# Shaping a minibinder for a RelE/ParE family toxin

How do you cover a greasy patch when charges lie all around it? This site on a type II toxin-antitoxin system RelE/ParE family toxin mixes hydrophobic, acidic and basic side chains across helices and strands. Burying hydrocarbon is generally favorable, but stripping water from a charge is costly unless a partner takes its place.

Target sequence: MTYELEFSKNALKKFDKLNPQIAEQFIRKLEAILENPKIPKNKLSGSIDLYKIKLRSAGYRLVYKVKDDVVVVLVLDVDRRDSIYKSL

Starting minibinder, 76 residues: SDNEYINITAFIPLFRALRAIAKSGKSRKKMKKELRPVVLEAKKHDLVPQLERMAKKHSKGNGLAEIFKEIMKEVQ

Predicted structure:
Amino acid sequence: MTYELEFSKNALKKFDKLNPQIAEQFIRKLEAILENPKIPKNKLSGSIDLYKIKLRSAGYRLVYKVKDDVVVVLVLDVDRRDSIYKSL
Amino acid sequence: SDNEYINITAFIPLFRALRAIAKSGKSRKKMKKELRPVVLEAKKHDLVPQLERMAKKHSKGNGLAEIFKEIMKEVQ
């Protein structure tokens, strides 16, 4: 595991409320990206360091920031796809 | 003092272990034996509140949350 994983307090509160199966899917995807988190196809348009993970069938989205200087993936938000657009 | 961000790297293996115990179908006695080292490791990393919340969510009739509380009383 190359990058450390952090959550903002807001993101952790939302993550704690997720249905267990959704939470497990996000944990698996987060773990998979920690060795190489800068995935160009998942980069948010107009950002330099924000990326997304989608659970397409479940309709959820997670937004993370890659902090290269401290080798951290920081999860900033997780919610249903339509709700997360409004929180940005 | 200002803990805006929470490092949860150590939580990943603890969450997986918790979930595996919850899904195991094992007796209460066996689940407690397996959960105890997971709780102790969470305590070492200051992740007990986070892990306990997951135990409650995964406690759908298997007694996992109650077992978690029993362990916490024993290890204090």

All structures here, and all verdicts on binding, are computed rather than measured. Substitutions are always in the binder, and each variant is built on and compared with the working design, the best so far. That is initially the starting sequence, which has no reliable placement on the target.

## Design 1: N7D

What does N7D do in the binder's strand?

Result: The predicted effect is negative. Aspartate keeps asparagine's shape and adds a negative charge, but neither version docks convincingly, so contacts cannot explain the drop.

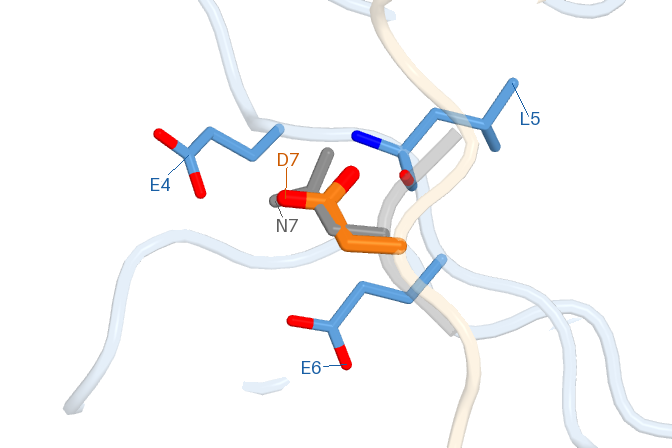
N7D near target Glu4, Leu5 and Glu6, with the old side chain gray, the new one orange and target residues blue. The close-ups each come from a single predicted structure, whose polar contacts are dashed; the description keeps to bonds found in a majority of the models.

## Design 2: N7I

Does hydrophobic N7I suit the same position?

Result: Its predicted effect is negative too. Isoleucine generally favors strands, yet the binder's placement stays uncertain.

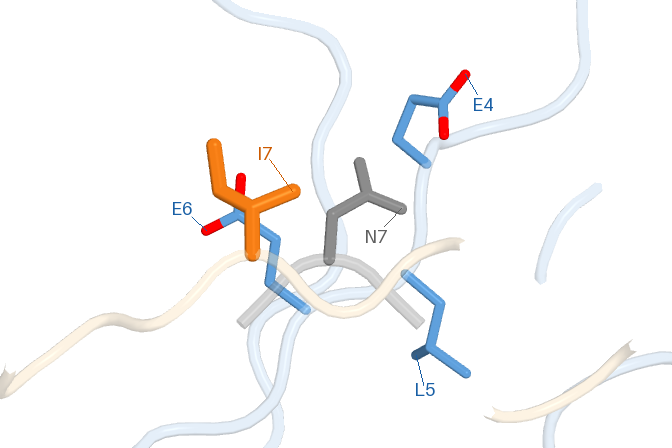
N7I with target Glu4, Leu5 and Glu6.

## Design 3: I6R and T9R

What comes of I6R in the strand and T9R in the first helix?

Result: The pair has a negative predicted effect. Long cations replace compact, branched side chains, and no dependable complex shows which matters.

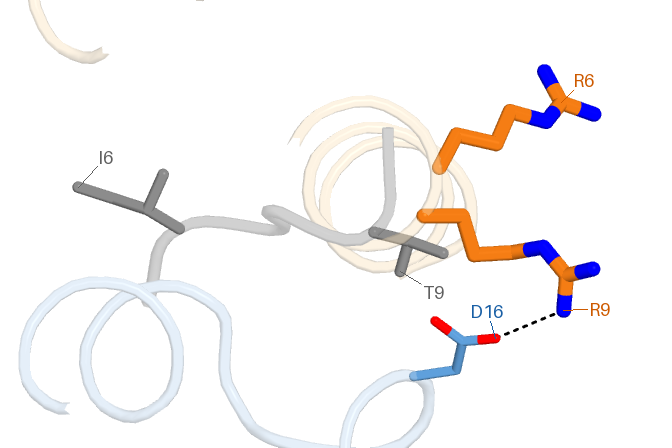
T9R and I6R with target Asp16, the old binder overlaid on the new pose.

## Design 4: N7R

How does the strand take a positive charge through N7R?

Result: The prediction is negative, with docking still unresolved. In this background, acidic, hydrophobic and basic replacements all rank below the binder's Asn7.

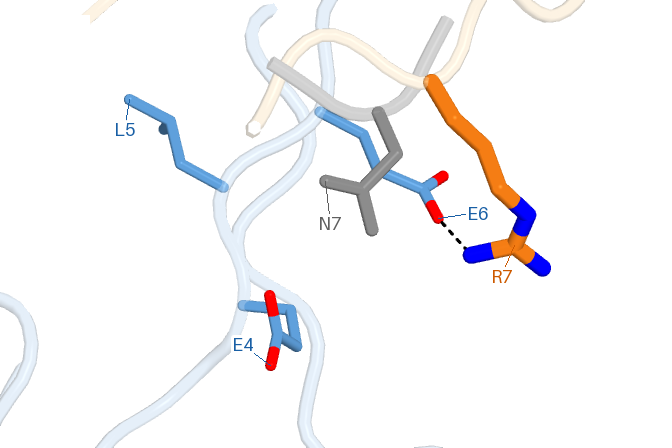
N7R beside target Glu4, Leu5 and Glu6.

## Design 5: T9I and R16D

What if the first helix carries T9I and R16D?

Result: Their predicted effect is negative. One removes a hydroxyl and the other reverses a charge, but without a trustworthy structure the cause stays open.

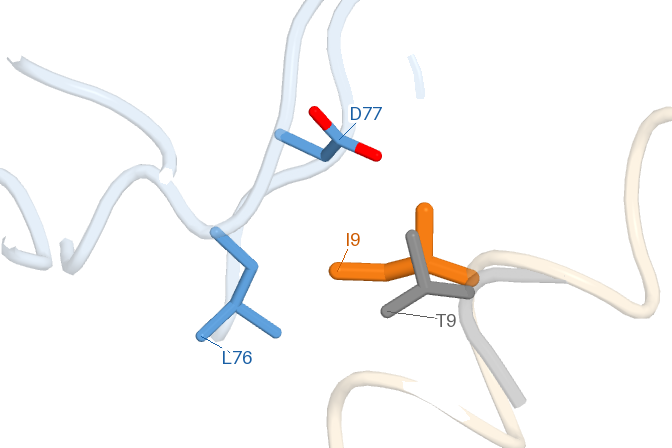
T9I with target Leu76 and Asp77, the old binder overlaid on the new pose.

## Design 6: I12K

How does I12K fare in that helix?

Result: Trading hydrocarbon for a charged amine has a negative predicted effect. The binding geometry remains undefined, and the starting sequence is still the working design.

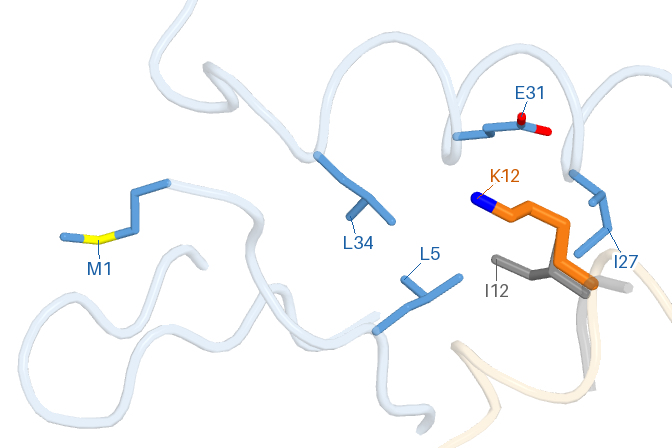
I12K with target Met1, Leu5, Ile27, Glu31 and Leu34.

## Design 7: D2N and R16L

What follows from D2N in the opening loop and R16L in the first helix?

Result: The predicted effect is strongly positive, and both substitutions enter the working design.

The binder now has a well-defined position. Its Leu16 rests against target Ile27 and Arg28, while its Asn2 makes no lasting contact. Leucine plausibly offers a nonpolar surface where arginine would bring a like charge near target Arg28, although neither substitution is tested alone.

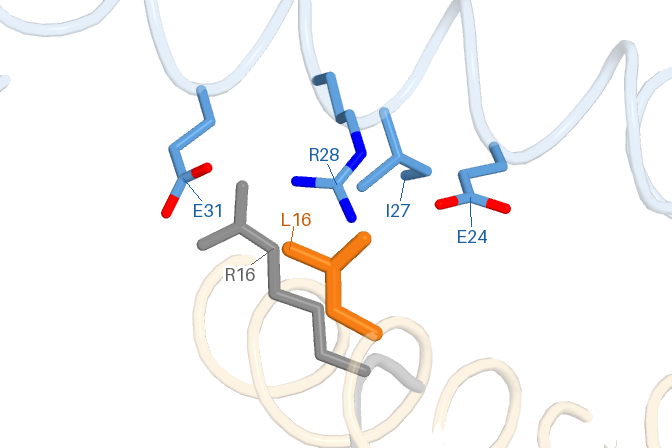
R16L among target Glu24, Ile27, Arg28 and Glu31.

## Design 8: F15V and R19H

What do F15V and R19H do, a turn apart on the first helix?

Result: Together they have a negative predicted effect.

Binder Phe15 covers target Ala23, Glu24 and Ile27, whereas valine reaches only Ile27. Binder His19 still touches target Pro20 and Glu24, but a hydrogen bond replaces arginine's salt bridge to Glu24. Either loss could contribute, despite new packing between binder Met54 and target Ala23.

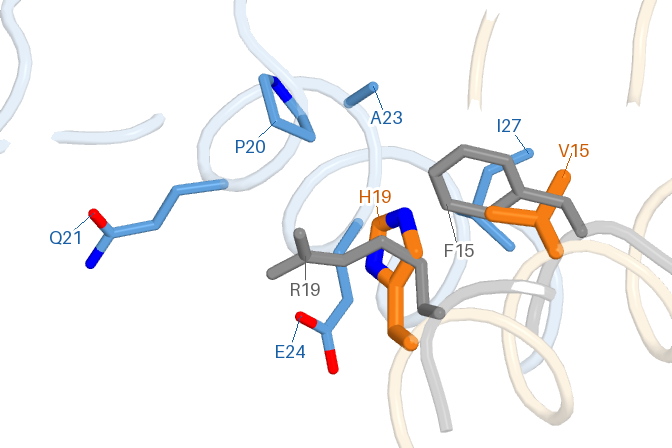
R19H and F15V with target Pro20, Gln21, Ala23, Glu24 and Ile27.

## Design 9: Y5P and R19V

How about Y5P in the strand with R19V in the first helix?

Result: The predicted effect is roughly neutral, so the working design stands.

Proline keeps tyrosine's contact with target Leu74 and touches Glu6 in place of Ser8. Valine still meets target Glu24 but loses the salt bridge and the Pro20 contact. That bridge may be dispensable, unless proline compensates.

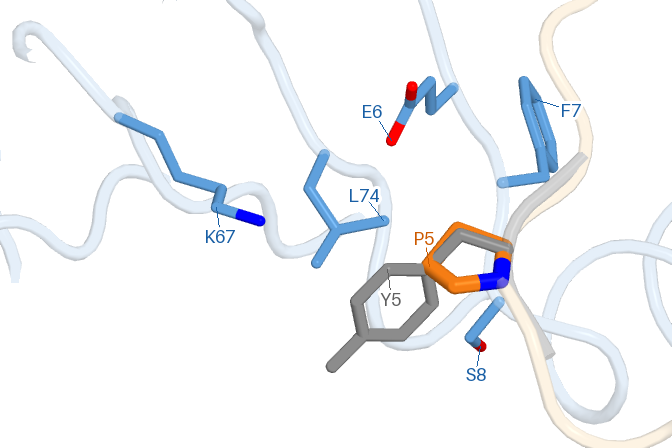
Y5P with target Glu6, Phe7, Ser8, Lys67 and Leu74.

## Design 10: S1N and T9S

What happens with S1N at the amino terminus and T9S in the first helix?

Result: The prediction is strongly negative.

Binder Ser9 retains threonine's hydrogen bonds to target Glu4 and the Leu5 backbone, but no longer packs against Glu4. S1N loses only a glancing touch on target Lys9. Threonine's methyl group may therefore matter, though the pairing leaves this unproven.

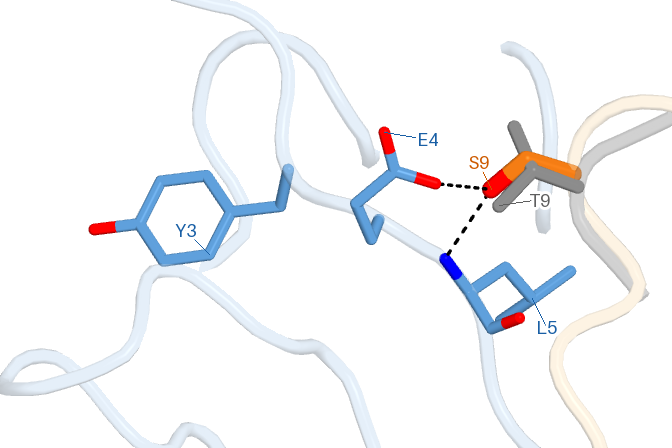
T9S beside target Tyr3, Glu4 and Leu5.

## Design 11: S1D and L16A

Where do terminal S1D and first-helix L16A lead?

Result: Their predicted effect is negative.

Alanine loses leucine's hold on target Ile27 and Arg28, and binder Arg19 leaves target Pro20. S1D gives up the faint contact with target Lys9. This fits a need for nonpolar bulk at position 16, without isolating it.

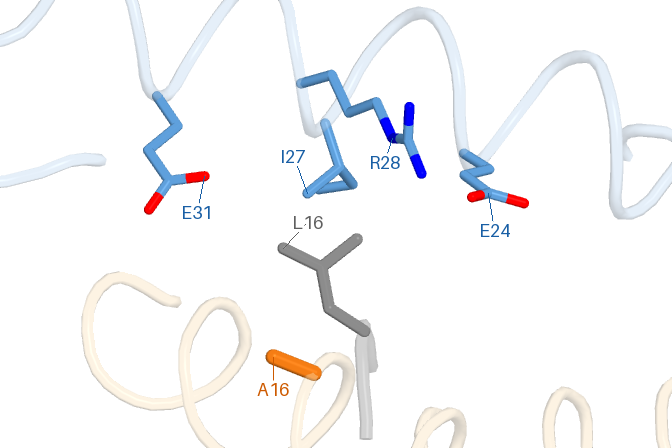
L16A with target Glu24, Ile27, Arg28 and Glu31.

## Design 12: I12K

How does I12K behave in the current working design?

Result: Once more, the predicted effect is negative.

Lysine forms a salt bridge with target Glu31, but loses Leu5 and approaches the positive Arg28. The binder shifts: its Glu4 replaces its Ile6 in backbone bonding to target Phe7, and its Tyr5 leaves target Ser8 and Leu74. The new ion pair apparently cannot pay for this disruption.

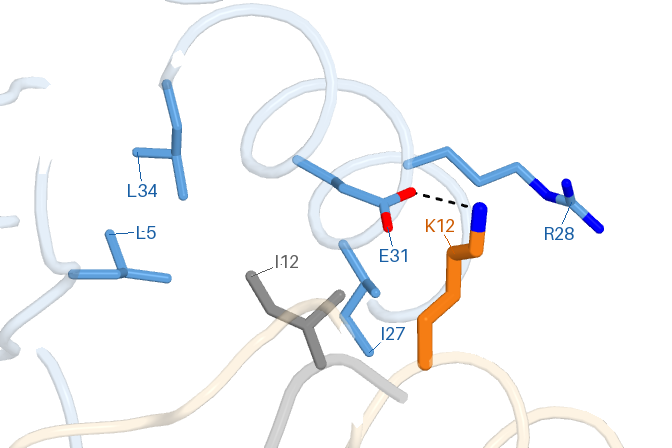
I12K among target Leu5, Ile27, Arg28, Glu31 and Leu34.

## Design 13: F15V and H58F

What if F15V is paired with H58F in the third helix?

Result: Predicted binding is essentially unchanged, and neither substitution is kept.

Valine again reaches only target Ile27, while phenylalanine, like histidine, lies against target Pro20. Elsewhere, binder Ile12 gains target Leu30, while binder Ile6 and Arg19 lose target Leu12 and Pro20, respectively. Either F15V costs little or H58F offsets it.

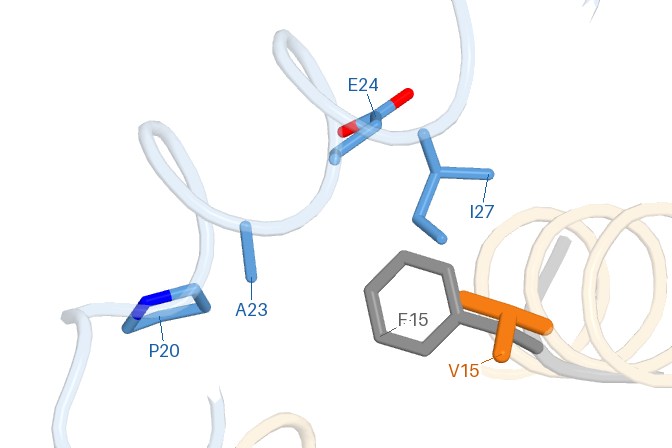
F15V with target Pro20, Ala23, Glu24 and Ile27.

## Design 14: N2M and I12L

What do N2M in the opening loop and I12L in the first helix change?

Result: The combination has a negative predicted effect.

Binder position 2 stays uninvolved, and leucine meets target Leu5, Ile27 and Glu31 just as isoleucine does. Branching may affect the fit, but the contacts do not explain the decline.

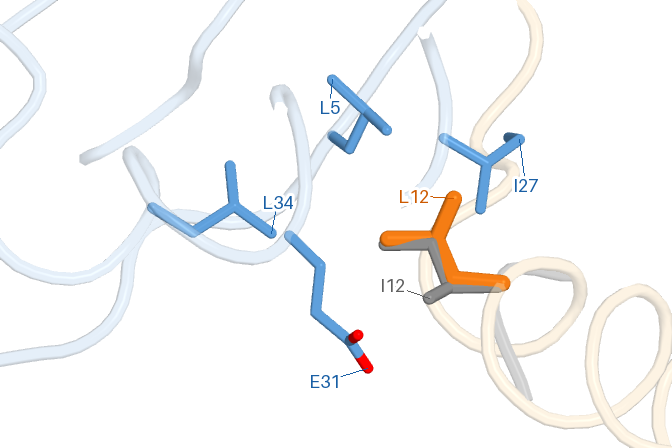
I12L with target Leu5, Ile27, Glu31 and Leu34.

## Design 15: M54Q

How does the third helix respond to M54Q?

Result: A large positive effect is predicted, and this becomes the working design.

Methionine only grazes target Phe15 and Asp16. Glutamine is similar in length, but its amide donates a hydrogen bond to that aspartate. Matching the carboxylate with a polar partner probably explains the gain, even though binder Ile6 loses target Leu12 and binder Lys57 loses its bond to the target's Asp16 backbone.

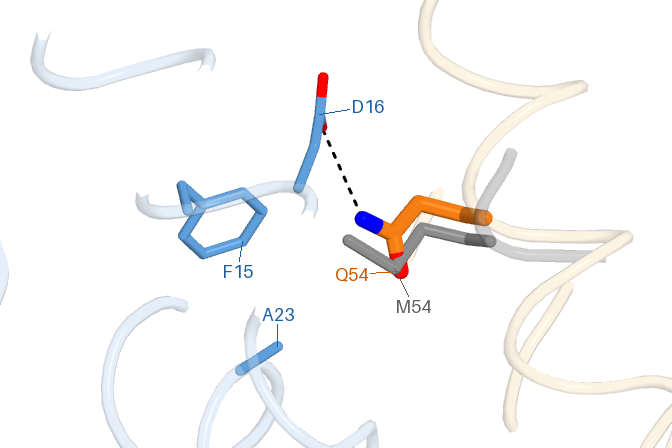
M54Q near target Phe15, Asp16 and Ala23.

## Design 16: I8W

What does I8W do in the link between the strand and first helix?

Result: The predicted effect is sharply negative.

Tryptophan keeps isoleucine's packing against target Leu5 and Phe7 and adds Phe15 and Ile27, but loses the backbone hydrogen bond with Leu5. Binder Asn3 and Glu4 also lose hydrogen bonds to target Lys9, although binder Lys57 regains its bond to target Asp16. The rigid ring seems to pry the paired strands apart.

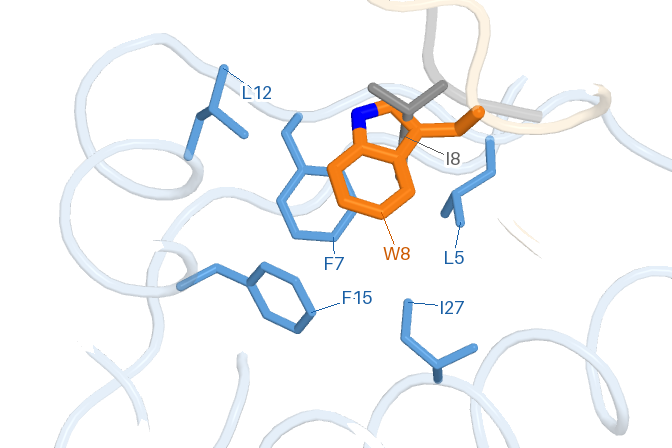
I8W among target Leu5, Phe7, Leu12, Phe15 and Ile27.

## Design 17: I8M

What does I8M do at the same link?

Result: The predicted effect is positive, and Met8 joins the working design.

Methionine preserves the backbone bond with target Leu5 and the packing against Leu5 and Phe7, while extending to Leu12. Binder Phe11 gains target Phe15 and Ile27, though binder Asn3 loses its bond to target Lys9. A flexible chain likely fills this space without straining the strand pairing.

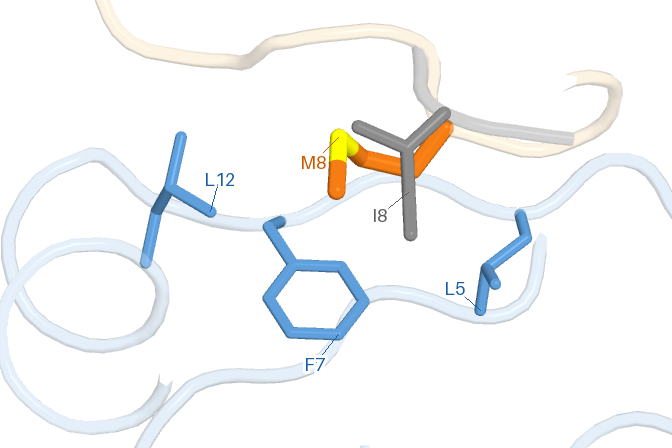
I8M with target Leu5, Phe7 and Leu12.

## The resulting design: D2N, I8M, R16L and M54Q

Design 17 is the best overall, with a confidently modelled interface and predicted binding far better than the start's.

Final sequence: SNNEYINMTAFIPLFLALRAIAKSGKSRKKMKKELRPVVLEAKKHDLVPQLERQAKKHSKGNGLAEIFKEIMKEVQ

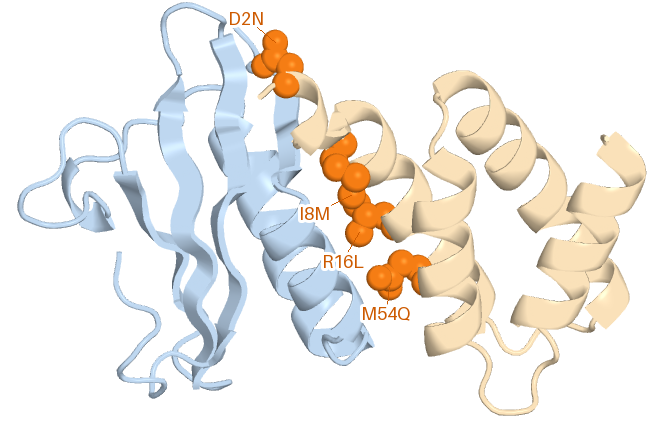
The final complex, with the target pale blue, the binder pale orange and side chains that differ from the start as orange spheres.

## What this target wants from a binder

The predictions favor backbone pairing along the target's strand, with binder Glu4, Ile6 and Met8 bonding to target Lys9, Phe7 and Leu5, respectively. Position 8 suits a flexible hydrophobic side chain. Beside it, binder Asn7 and Thr9 supply hydrogen bonds to target Glu4, and threonine adds packing.

They also favor a nonpolar helix face around target Ile27, formed by binder Phe11, Ile12, Phe15 and Leu16. Target Asp16 calls for polar partners: a hydrogen bond donor at binder position 54, accompanied by a salt bridge from binder Arg53. Binder positions 5, 15, 19 and 58 appear more tolerant, though only paired substitutions support this.

The predictions argue against a bulky ring at position 8, lysine at 12 and, less certainly, smaller side chains at 9 and 16. Extra packing or a new salt bridge appears to be a poor trade here when it disturbs the backbone pairing.